Stepwise edits to a nanobody against HisH

The target is the imidazole glycerol phosphate synthase subunit HisH from Bacillota, with the sequence: MIAIIDYDAGNLKSVEKALKFIGEDAIISRDKDEILEADKVILPGVGSFGDAMSKLKKYDLVNTINDVIDKRTPFLGICLGLQLLFERSDESKGVSGLGILKGNILRIPDAPNLKIPHIGWNSLHLMNNGRLFKNIDDDEYVYFVHSYYLKAADTSIVKAVTEYSTILDVSVEKDNIFACQFHPEKSGEVGLKILKNFAEI

The starting design is a nanobody of 116 residues: EVKLVESGGGLVQPGGSLRLSCAASGSIGIMYRMGWYRQTPGKQRDLVADINSDGTTSYGDSVKGRFTISRDNTKNTVYLQMNSLKPEDTAVYYCYGAFPGQRLYWGQGTQVTVSS

Predicted structure:
């Protein structure tokens, strides 16, 4: 059973649908006991960093997320859910994130002939033997929609990068914590393989 | 356009040392990140070491305590001191660099061979 954390943000239905399509049981929940009893947990998210942290605090989910991680339950952050794992974001200055991982969330720099936000399909450069990317080839395409990106403090946790304006750290793995900036639920067969790999951890 | 020029690879005995360098040339600003990945045939590239614009360093688990990355900001050049080399360090070492407002660049690769 995979629990999808519901804090009134994220593409909850799309993630649930993708998991069911690959044959995985999934529930959408904000109940602490259901989340803690799940075999795996997904934190989705869209929208602003500050609003999302406010909602996590409102629903008393910060401690629940910390407890999930402390139990060594496999945990996946998607899009904004990746960013929330870190200490802070330039999107919402003065707001502390979950602070579970070290790094900064920065605005994608302007560049000639590039539009911000980064919207659309882009390729992955795989590295450091990411478990999410088992049996996935380098240069496969996934779907992005974001204006802010991770610059990880510890590059050894970075499992995939992409190029858009600069180098963007787009997937990380540390212990039982997994995350991606792209939307695997919207990334076709490659995205479904990534979700399947997570489900099989 | 940015070019990365690697040097310092070669053949070395187990327990020996090598020093790699990577110089970035072209119209570039201050680096965001520079460093090395290494690759053996049929595997993904693994982080060896890198250094951020603020001087923060990262190392792959297999090289911590043996390898040291450093930089010369005036020349956009990074150095990798590789000590206590082991046969499992044999790989092609790729320099990479990320620069503000520019794409990711990779060097041509330099072979490091640690003979057993």
């Amino acid at each position: 059973m995979i629990a999808i954390i519901d804090y009134d943000a994220g593409n909850l239905k799309s993630v649930e649908k993708a998991l069911k399509f690959i044959g995985e049981d999934a529930i959408i929940s904000r109940d602490k006991d259901e989340i803690l009893e799940a075999d795996k947990v997904i934190l989705p998210g869209v929208g602003s960093f500050g609003d999302a942290m406010s909602k996590l605090k409102k629903y008393d989910l910060v401690n629940t997320i910390n407890d999930v991680i402390d139990k060594r339950t496999p945990f996946l952050g998607i899009c904004l859910g990746l960013q929330l794992l870190f200490e802070r974001s330039d999107e919402s200055k003065g707001v502390s994130g979950l602070g579970i991982l070290k790094g900064n969330i920065l605005r994608i720099p302007d560049a000639p002939n590039l539009k911000i936000p980064h919207i659309g399909w882009n390729s992955l450069h795989l590295m450091n033997n990411g478990r999410l990317f088992k049996n996935i080839d380098d240069d496969e395409y996934v779907y992005f929609v974001h204006s802010y990106y991770l610059k990880a403090a510890d590059t050894s946790i970075v499992k995939a990068v992409t190029e858009y304006s600069t180098i963007l750290d787009v997937s990380v793995e540390k212990d039982n914590i997994f995350a991606c900036q792209f939307h695997p639920e919207k990334s076709g067969e490659v995205g479904l393989k990534i979700l399947k790999n997570f489900a099989e951890i | 356009e940015v070019k990365l020029v690697e040097s310092g690879g070669g053949l070395v005995q187990p327990g020996g040392s090598l020093r790699l360098s990577c110089a970035a040339s072209g119209s570039i600003g201050i680096m965001y990140r520079m460093g090395w990945y290494r690759q053996t045939p049929g595997k993904q590239r693994d982080l060896v070491a890198d250094i951020n614009s603020d001087g923060t360093t990262s190392y792959g688990d297999s090289v911590k305590g043996r390898f040291t990355i450093s930089r010369d900001n005036t020349k956009n050049t990074v150095y990798l001191q590789m000590n206590s080399l082991k046969p499992e360090d044999t790989a092609v070492y790729y320099c990479y660099g990320a620069f503000p407002g520019q794409r990711l660049y990779w060097g041509q690769g330099t072979q490091v061979t640690v003979s057993s």

Both chains are numbered sequentially, without an antibody numbering scheme. The site on HisH includes strand residues such as Lys151, Glu163, Ile167 and Asp169, the helical Thr155 and Ser156, and loops at Met127 to Gly130 and Ser165 to Thr166. The binder starts with CDR1 at Thr166 and Asp169, CDR2 at Thr155, CDR3 at Glu163 and Ile167, and its framework mainly along Met127 to Asn129. All structures and binding outcomes here are computer predictions, and none has been measured. Each step makes one edit to the parent sequence, meaning the best design so far, and is compared with it.

The first step changes Ser58 to Asp in CDR2, and the variant comes out behind in the prediction. Serine packs against the target's Thr155 and hydrogen bonds to the backbone of Ala153 and Thr155. The variant has no reliable modelled pose, so its contacts are unknown, but a carboxylate may be a poor substitute for a small hydroxyl that can both donate and accept hydrogen bonds. Serine stays.

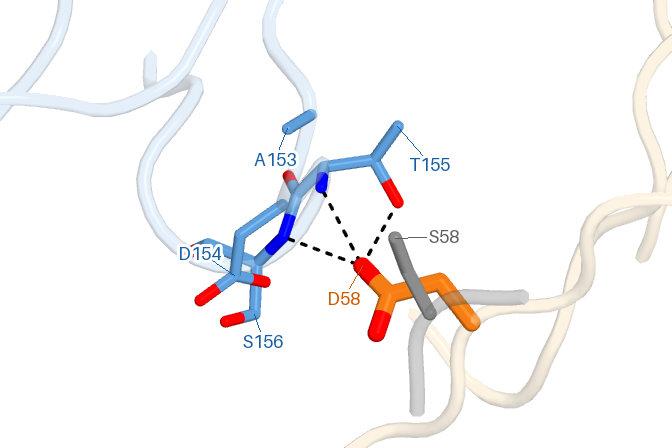
Ser58 to Asp beside the target's Ala153 to Ser156, with the old side chain in gray, the new one in orange and target residues in blue. Here and below, any dashes link polar atoms that lie close in one sampled model; the discussion ignores those that don't recur across predictions.

Changing Arg33 to Glu in CDR1 is disfavored by the calculation. The arginine forms a salt bridge with the target's Asp169. Although the variant cannot be placed with confidence, the likely cost is that an attractive pair becomes two negative charges. The edit is dropped.

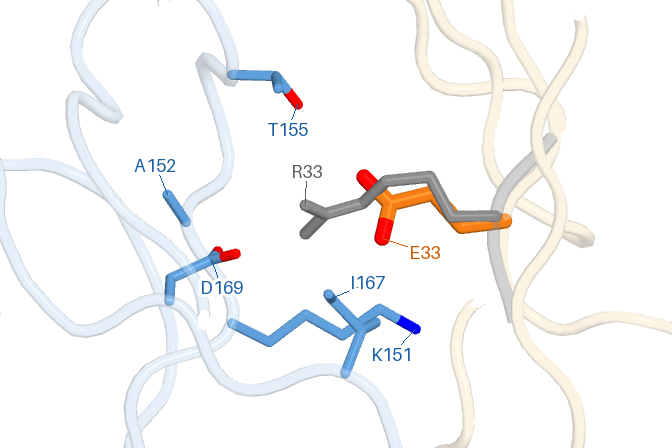
Arg33 to Glu, laid onto the parent's pose, with the target's Lys151, Ile167 and Asp169.

In CDR3, Leu104 to Ile is predicted to diminish binding. Leucine rests against Glu163 and Ile167 of the target, and the variant's placement is uncertain. Isoleucine is just as hydrophobic but branches closer to the backbone, which may fit less well in this particular parent. Leucine is kept.

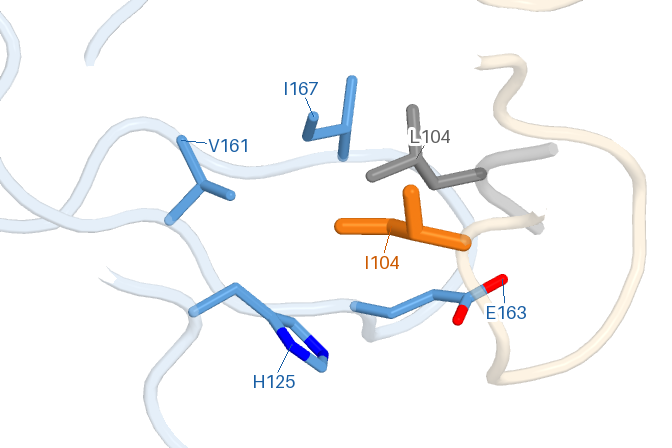
Leu104 to Ile near the target's His125, Val161, Glu163 and Ile167.

With Arg33 changed to Lys, the design is predicted to bind more weakly, and the parent sequence stands. No dependable pose emerges, even though the positive charge is preserved. This suggests that pairing with the target's Asp169 relies on arginine's longer reach or on its flat guanidinium group, which can engage both oxygens of a carboxylate.

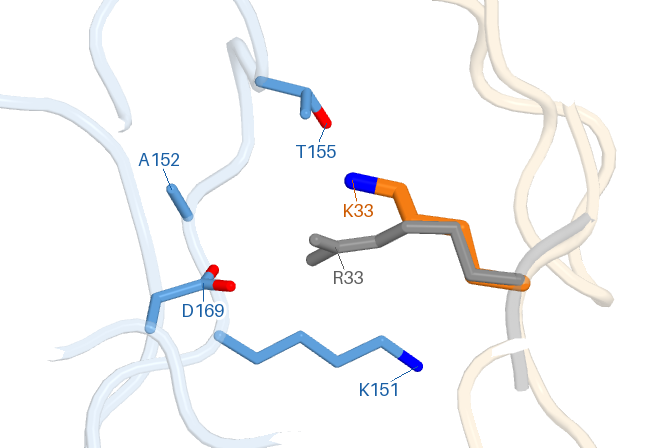
Arg33 to Lys, superimposed on the parent's pose, near Lys151 and Asp169 of the target.

Ser58 to Lys comes out behind in the prediction and is set aside. How this variant sits on the target is unresolved. A long, flexible lysine probably cannot reproduce serine's short hydrogen bonds to the backbone around the target's Thr155, and there is no sign that it finds a replacement.

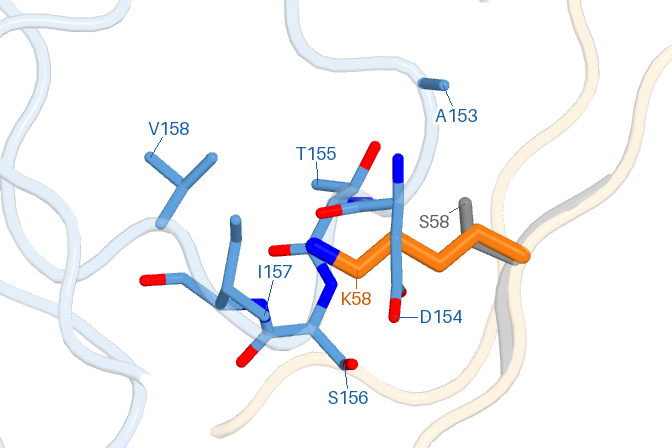
Ser58 to Lys, overlaid on the parent's pose, alongside target residues Ala153 to Val158.

The calculation disfavors Arg33 to Gln, so arginine remains. Glutamine can donate hydrogen bonds but cannot form a salt bridge with the target's Asp169, and the variant lacks a trustworthy pose. With acidic, basic and neutral replacements all behind, the position appears to need both arginine's charge and its shape.

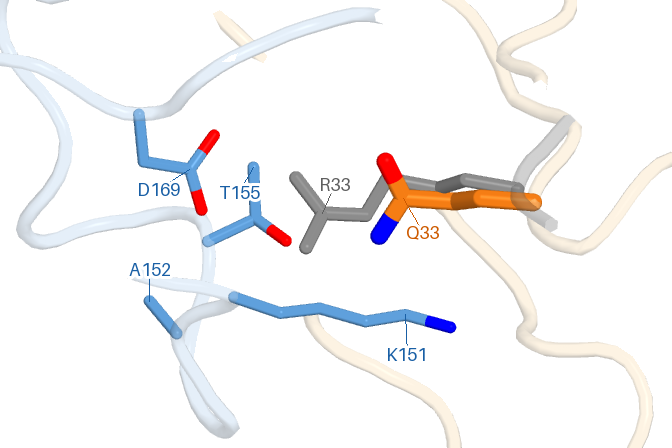
Arg33 to Gln, placed on the parent's pose, with the target's Lys151, Thr155 and Asp169.

Next door in CDR1, Tyr32 to Asp is predicted to boost binding. Where tyrosine leans on the target's Thr166, aspartate makes a salt bridge with Lys151. Charge pairing seems to be worth more here than aromatic packing, and the binder's adjacent Asp32 and Arg33 now complement the target's Lys151 and Asp169. This variant becomes the parent sequence.

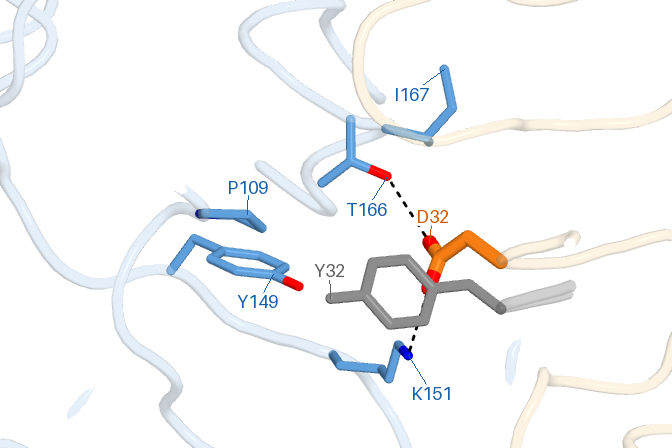
Tyr32 to Asp among the target's Tyr149, Lys151, Thr166 and Ile167.

Replacing Phe99 with Arg in CDR3 gives a design predicted to bind more weakly. Phenylalanine only grazes the target's Ser165, and the arginine variant has no well-defined pose, so the contacts do not explain the loss. The ring might instead support the loop's own shape. It is retained.

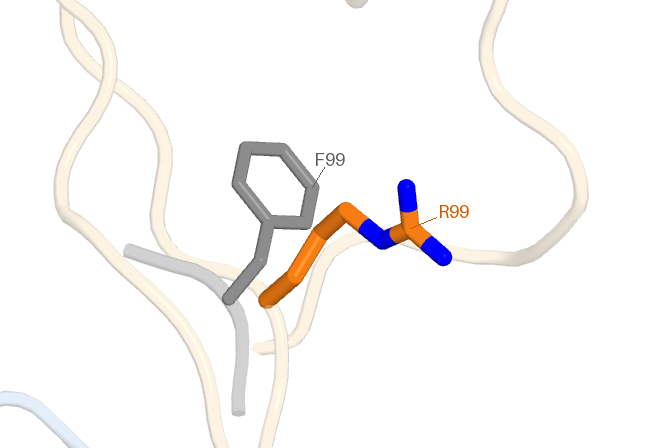
Phe99 to Arg, with no target residue close enough to be drawn.

Arg103 to Glu, also in CDR3, falls far behind in the prediction and is discarded. The arginine makes only marginal contact with the target's Glu163, and the variant yields no credible complex. Charges act beyond direct contact, however, so placing a carboxylate near Glu163 plausibly turns attraction into repulsion.

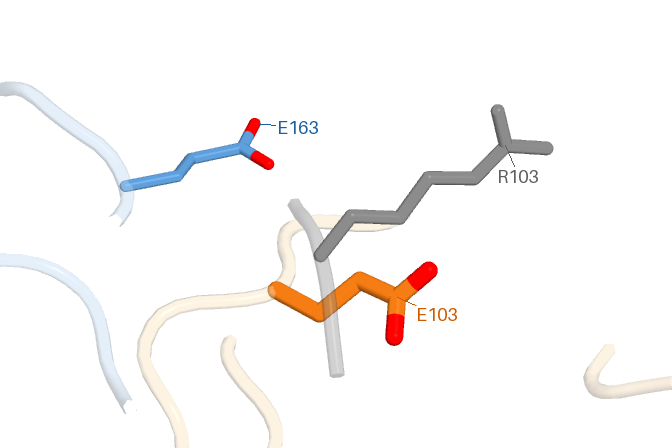
Arg103 to Glu, laid onto the parent's pose, with the target's Glu163.

Leu104 to Ile, now made in the parent carrying Asp32, leaves predicted binding about the same. Isoleucine packs on the target's Glu163 and Ile167 as leucine does, though the backbone hydrogen bond to Glu163 is absent. The edit's earlier cost therefore seems to depend on the rest of the design. With nothing gained, leucine stays.

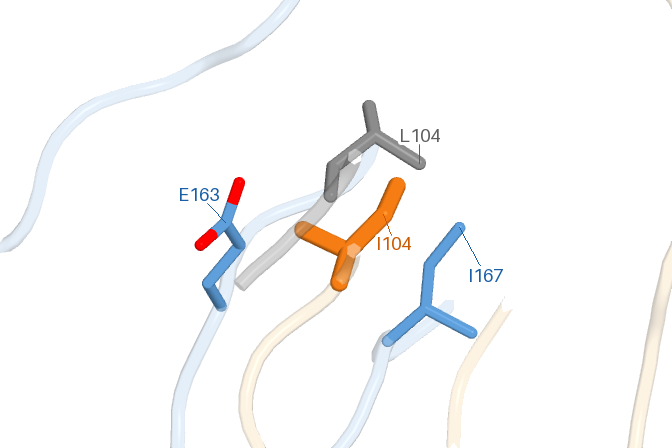
Leu104 to Ile beside Glu163 and Ile167 of the target.

Ser58 to Tyr is strongly disfavored by the calculation. In this parent, serine hydrogen bonds to the target's Thr155 side chain as well as the nearby backbone. Tyrosine also has a hydroxyl, but at the end of a rigid ring that probably cannot fit the same space. The variant's binding mode is unclear, and the edit is not kept.

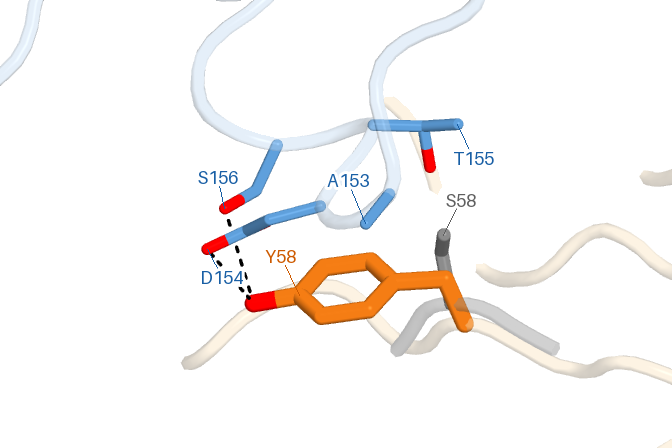
Ser58 to Tyr next to target residues Ala153 to Ser156.

Ser58 to Arg comes out roughly level in the prediction. The pose shifts, and in place of serine's hydrogen bonds the arginine bonds to the backbone of the target's Ala152, packs on Ala153 and Thr155, and forms a salt bridge with Asp169. The binder's Arg45 gains a salt bridge with Asp138, while Leu47 leaves Ser156 for Met127 and the Thr155 backbone. Meanwhile the binder's Asp32 loses Lys151 and its Asp46 loses Asn129. Gains and losses appear to cancel, suggesting that a large residue is tolerated here if it finds partners of its own. The parent sequence is unchanged.

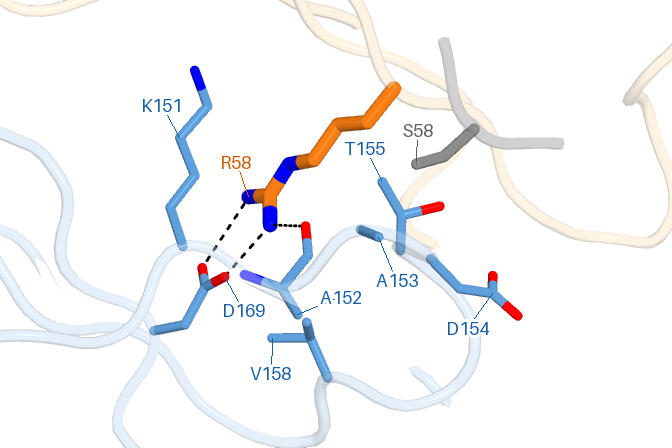
Ser58 to Arg with the target's Ala152, Ala153, Thr155 and Asp169.

With Pro100 changed to Ile in CDR3, the design is predicted to bind much more tightly. Proline brushes the target's Ser165 and Thr166, and isoleucine just as lightly touches Pro109 and Thr166. The binder's Gly101 even loses a backbone hydrogen bond with Ser165. These contacts do not account for the gain, although removing proline's backbone constraint may let the loop settle better. Ile100 is carried forward.

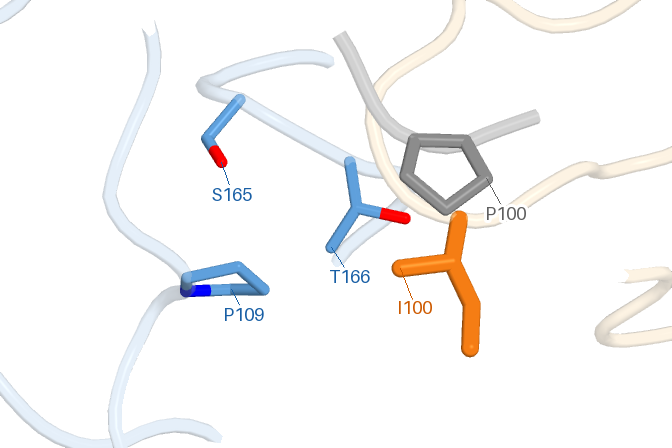
Pro100 to Ile near the target's Pro109, Ser165 and Thr166.

Leu104 to Lys is predicted to diminish binding sharply, and leucine is retained. In the parent, leucine packs on the target's Ile167 and its backbone bonds to Glu163. Lysine could in principle pair with that glutamate, but no convincing pose results. Since isoleucine can be tolerated, the likelier reading is that the position needs a nonpolar side chain.

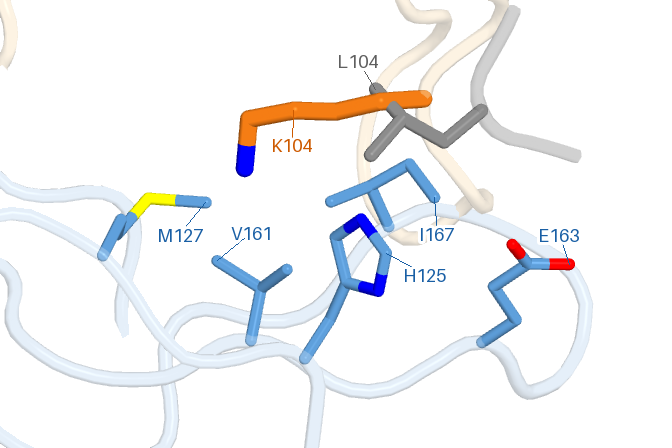
Leu104 to Lys, overlaid on the parent's pose, among the target's His125, Met127, Glu163 and Ile167.

The calculation strongly favors Asn52 to Gln in CDR2. Asparagine scarcely reaches the target's Lys151, whereas glutamine, one methylene longer, hydrogen bonds to Lys151 and to the backbone of Ala152. Elsewhere in the binder, Asp32 gains packing on Ile167 and Gln44 bonds to the Gly130 backbone. There are costs too, as the binder's Arg33 loses its bond to Ala152 and approaches the like charge of Lys151, while Arg45 and Asp46 give up bonds to Asn128 and Asn129, respectively. The amide's extra reach probably outweighs these, and Gln52 joins the parent sequence.

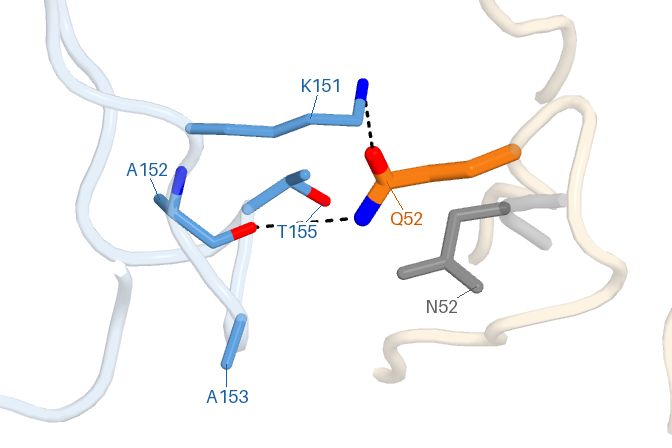
Asn52 to Gln with Lys151, Ala152, Ala153 and Thr155 of the target.

Phe99 to Val comes out behind in the prediction and is not adopted. Both residues lie at the fringe, phenylalanine skimming the target's Ile167 and valine its Thr166. The binder's Arg33 moves away from Lys151 and regains Ala152, Arg45 recovers its backbone bond with Asn128, and Gln44 trades Gly130 for Leu126, but Asp32 loses its packing on Ile167. This mixed exchange gives no clear cause, though an indirect, loop-shaping role for phenylalanine would fit both replacements tried.

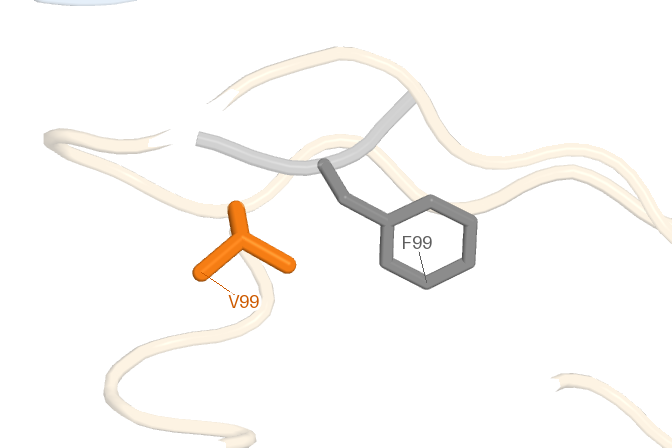
Phe99 to Val, with no target residue near enough to be shown.

The best design overall carries Tyr32 to Asp, Pro100 to Ile and Asn52 to Gln. It has a confidently modelled interface and is predicted to bind far more tightly than the start. Its sequence is: EVKLVESGGGLVQPGGSLRLSCAASGSIGIMDRMGWYRQTPGKQRDLVADIQSDGTTSYGDSVKGRFTISRDNTKNTVYLQMNSLKPEDTAVYYCYGAFIGQRLYWGQGTQVTVSS

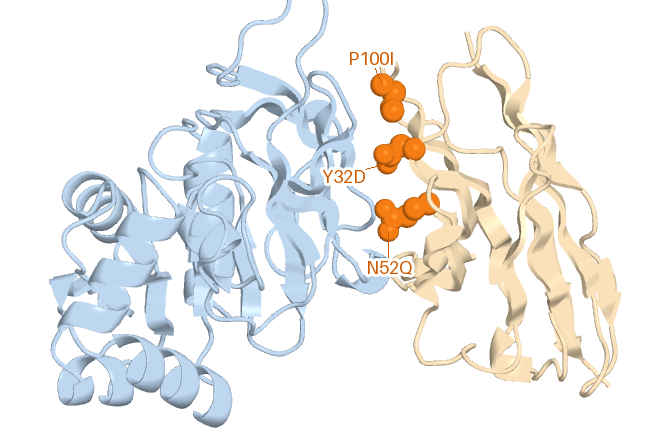
The whole final complex, with the target in pale blue, the binder in pale orange and the side chains that differ from the start as orange spheres.

On this target, the predictions favor a binder that complements Lys151 and Asp169, with aspartate at position 32, arginine at 33 and glutamine at 52 to reach Lys151 and the Ala152 backbone. At 58 they favor a small serine hydroxyl, which joins the binder's Asp50 in bonding to Thr155; arginine only matches it, in a shifted pose. In CDR3 they favor phenylalanine at 99 and isoleucine over proline at 100, perhaps for loop shape, along with arginine at 103, which ends up paired with the target's Asp139, and leucine at 104, which ends up on His125 and Met127. The binder's Tyr37, Tyr96 and Trp106 also pack on Met127, and its Gln44 to Asp46 hydrogen bond along Leu126 to Gly130, though none of these positions is tested. The calculations argue against replacing Arg33, even with lysine, and against Asp, Lys or Tyr at 58, Arg or Val at 99, Glu at 103 and Lys at 104.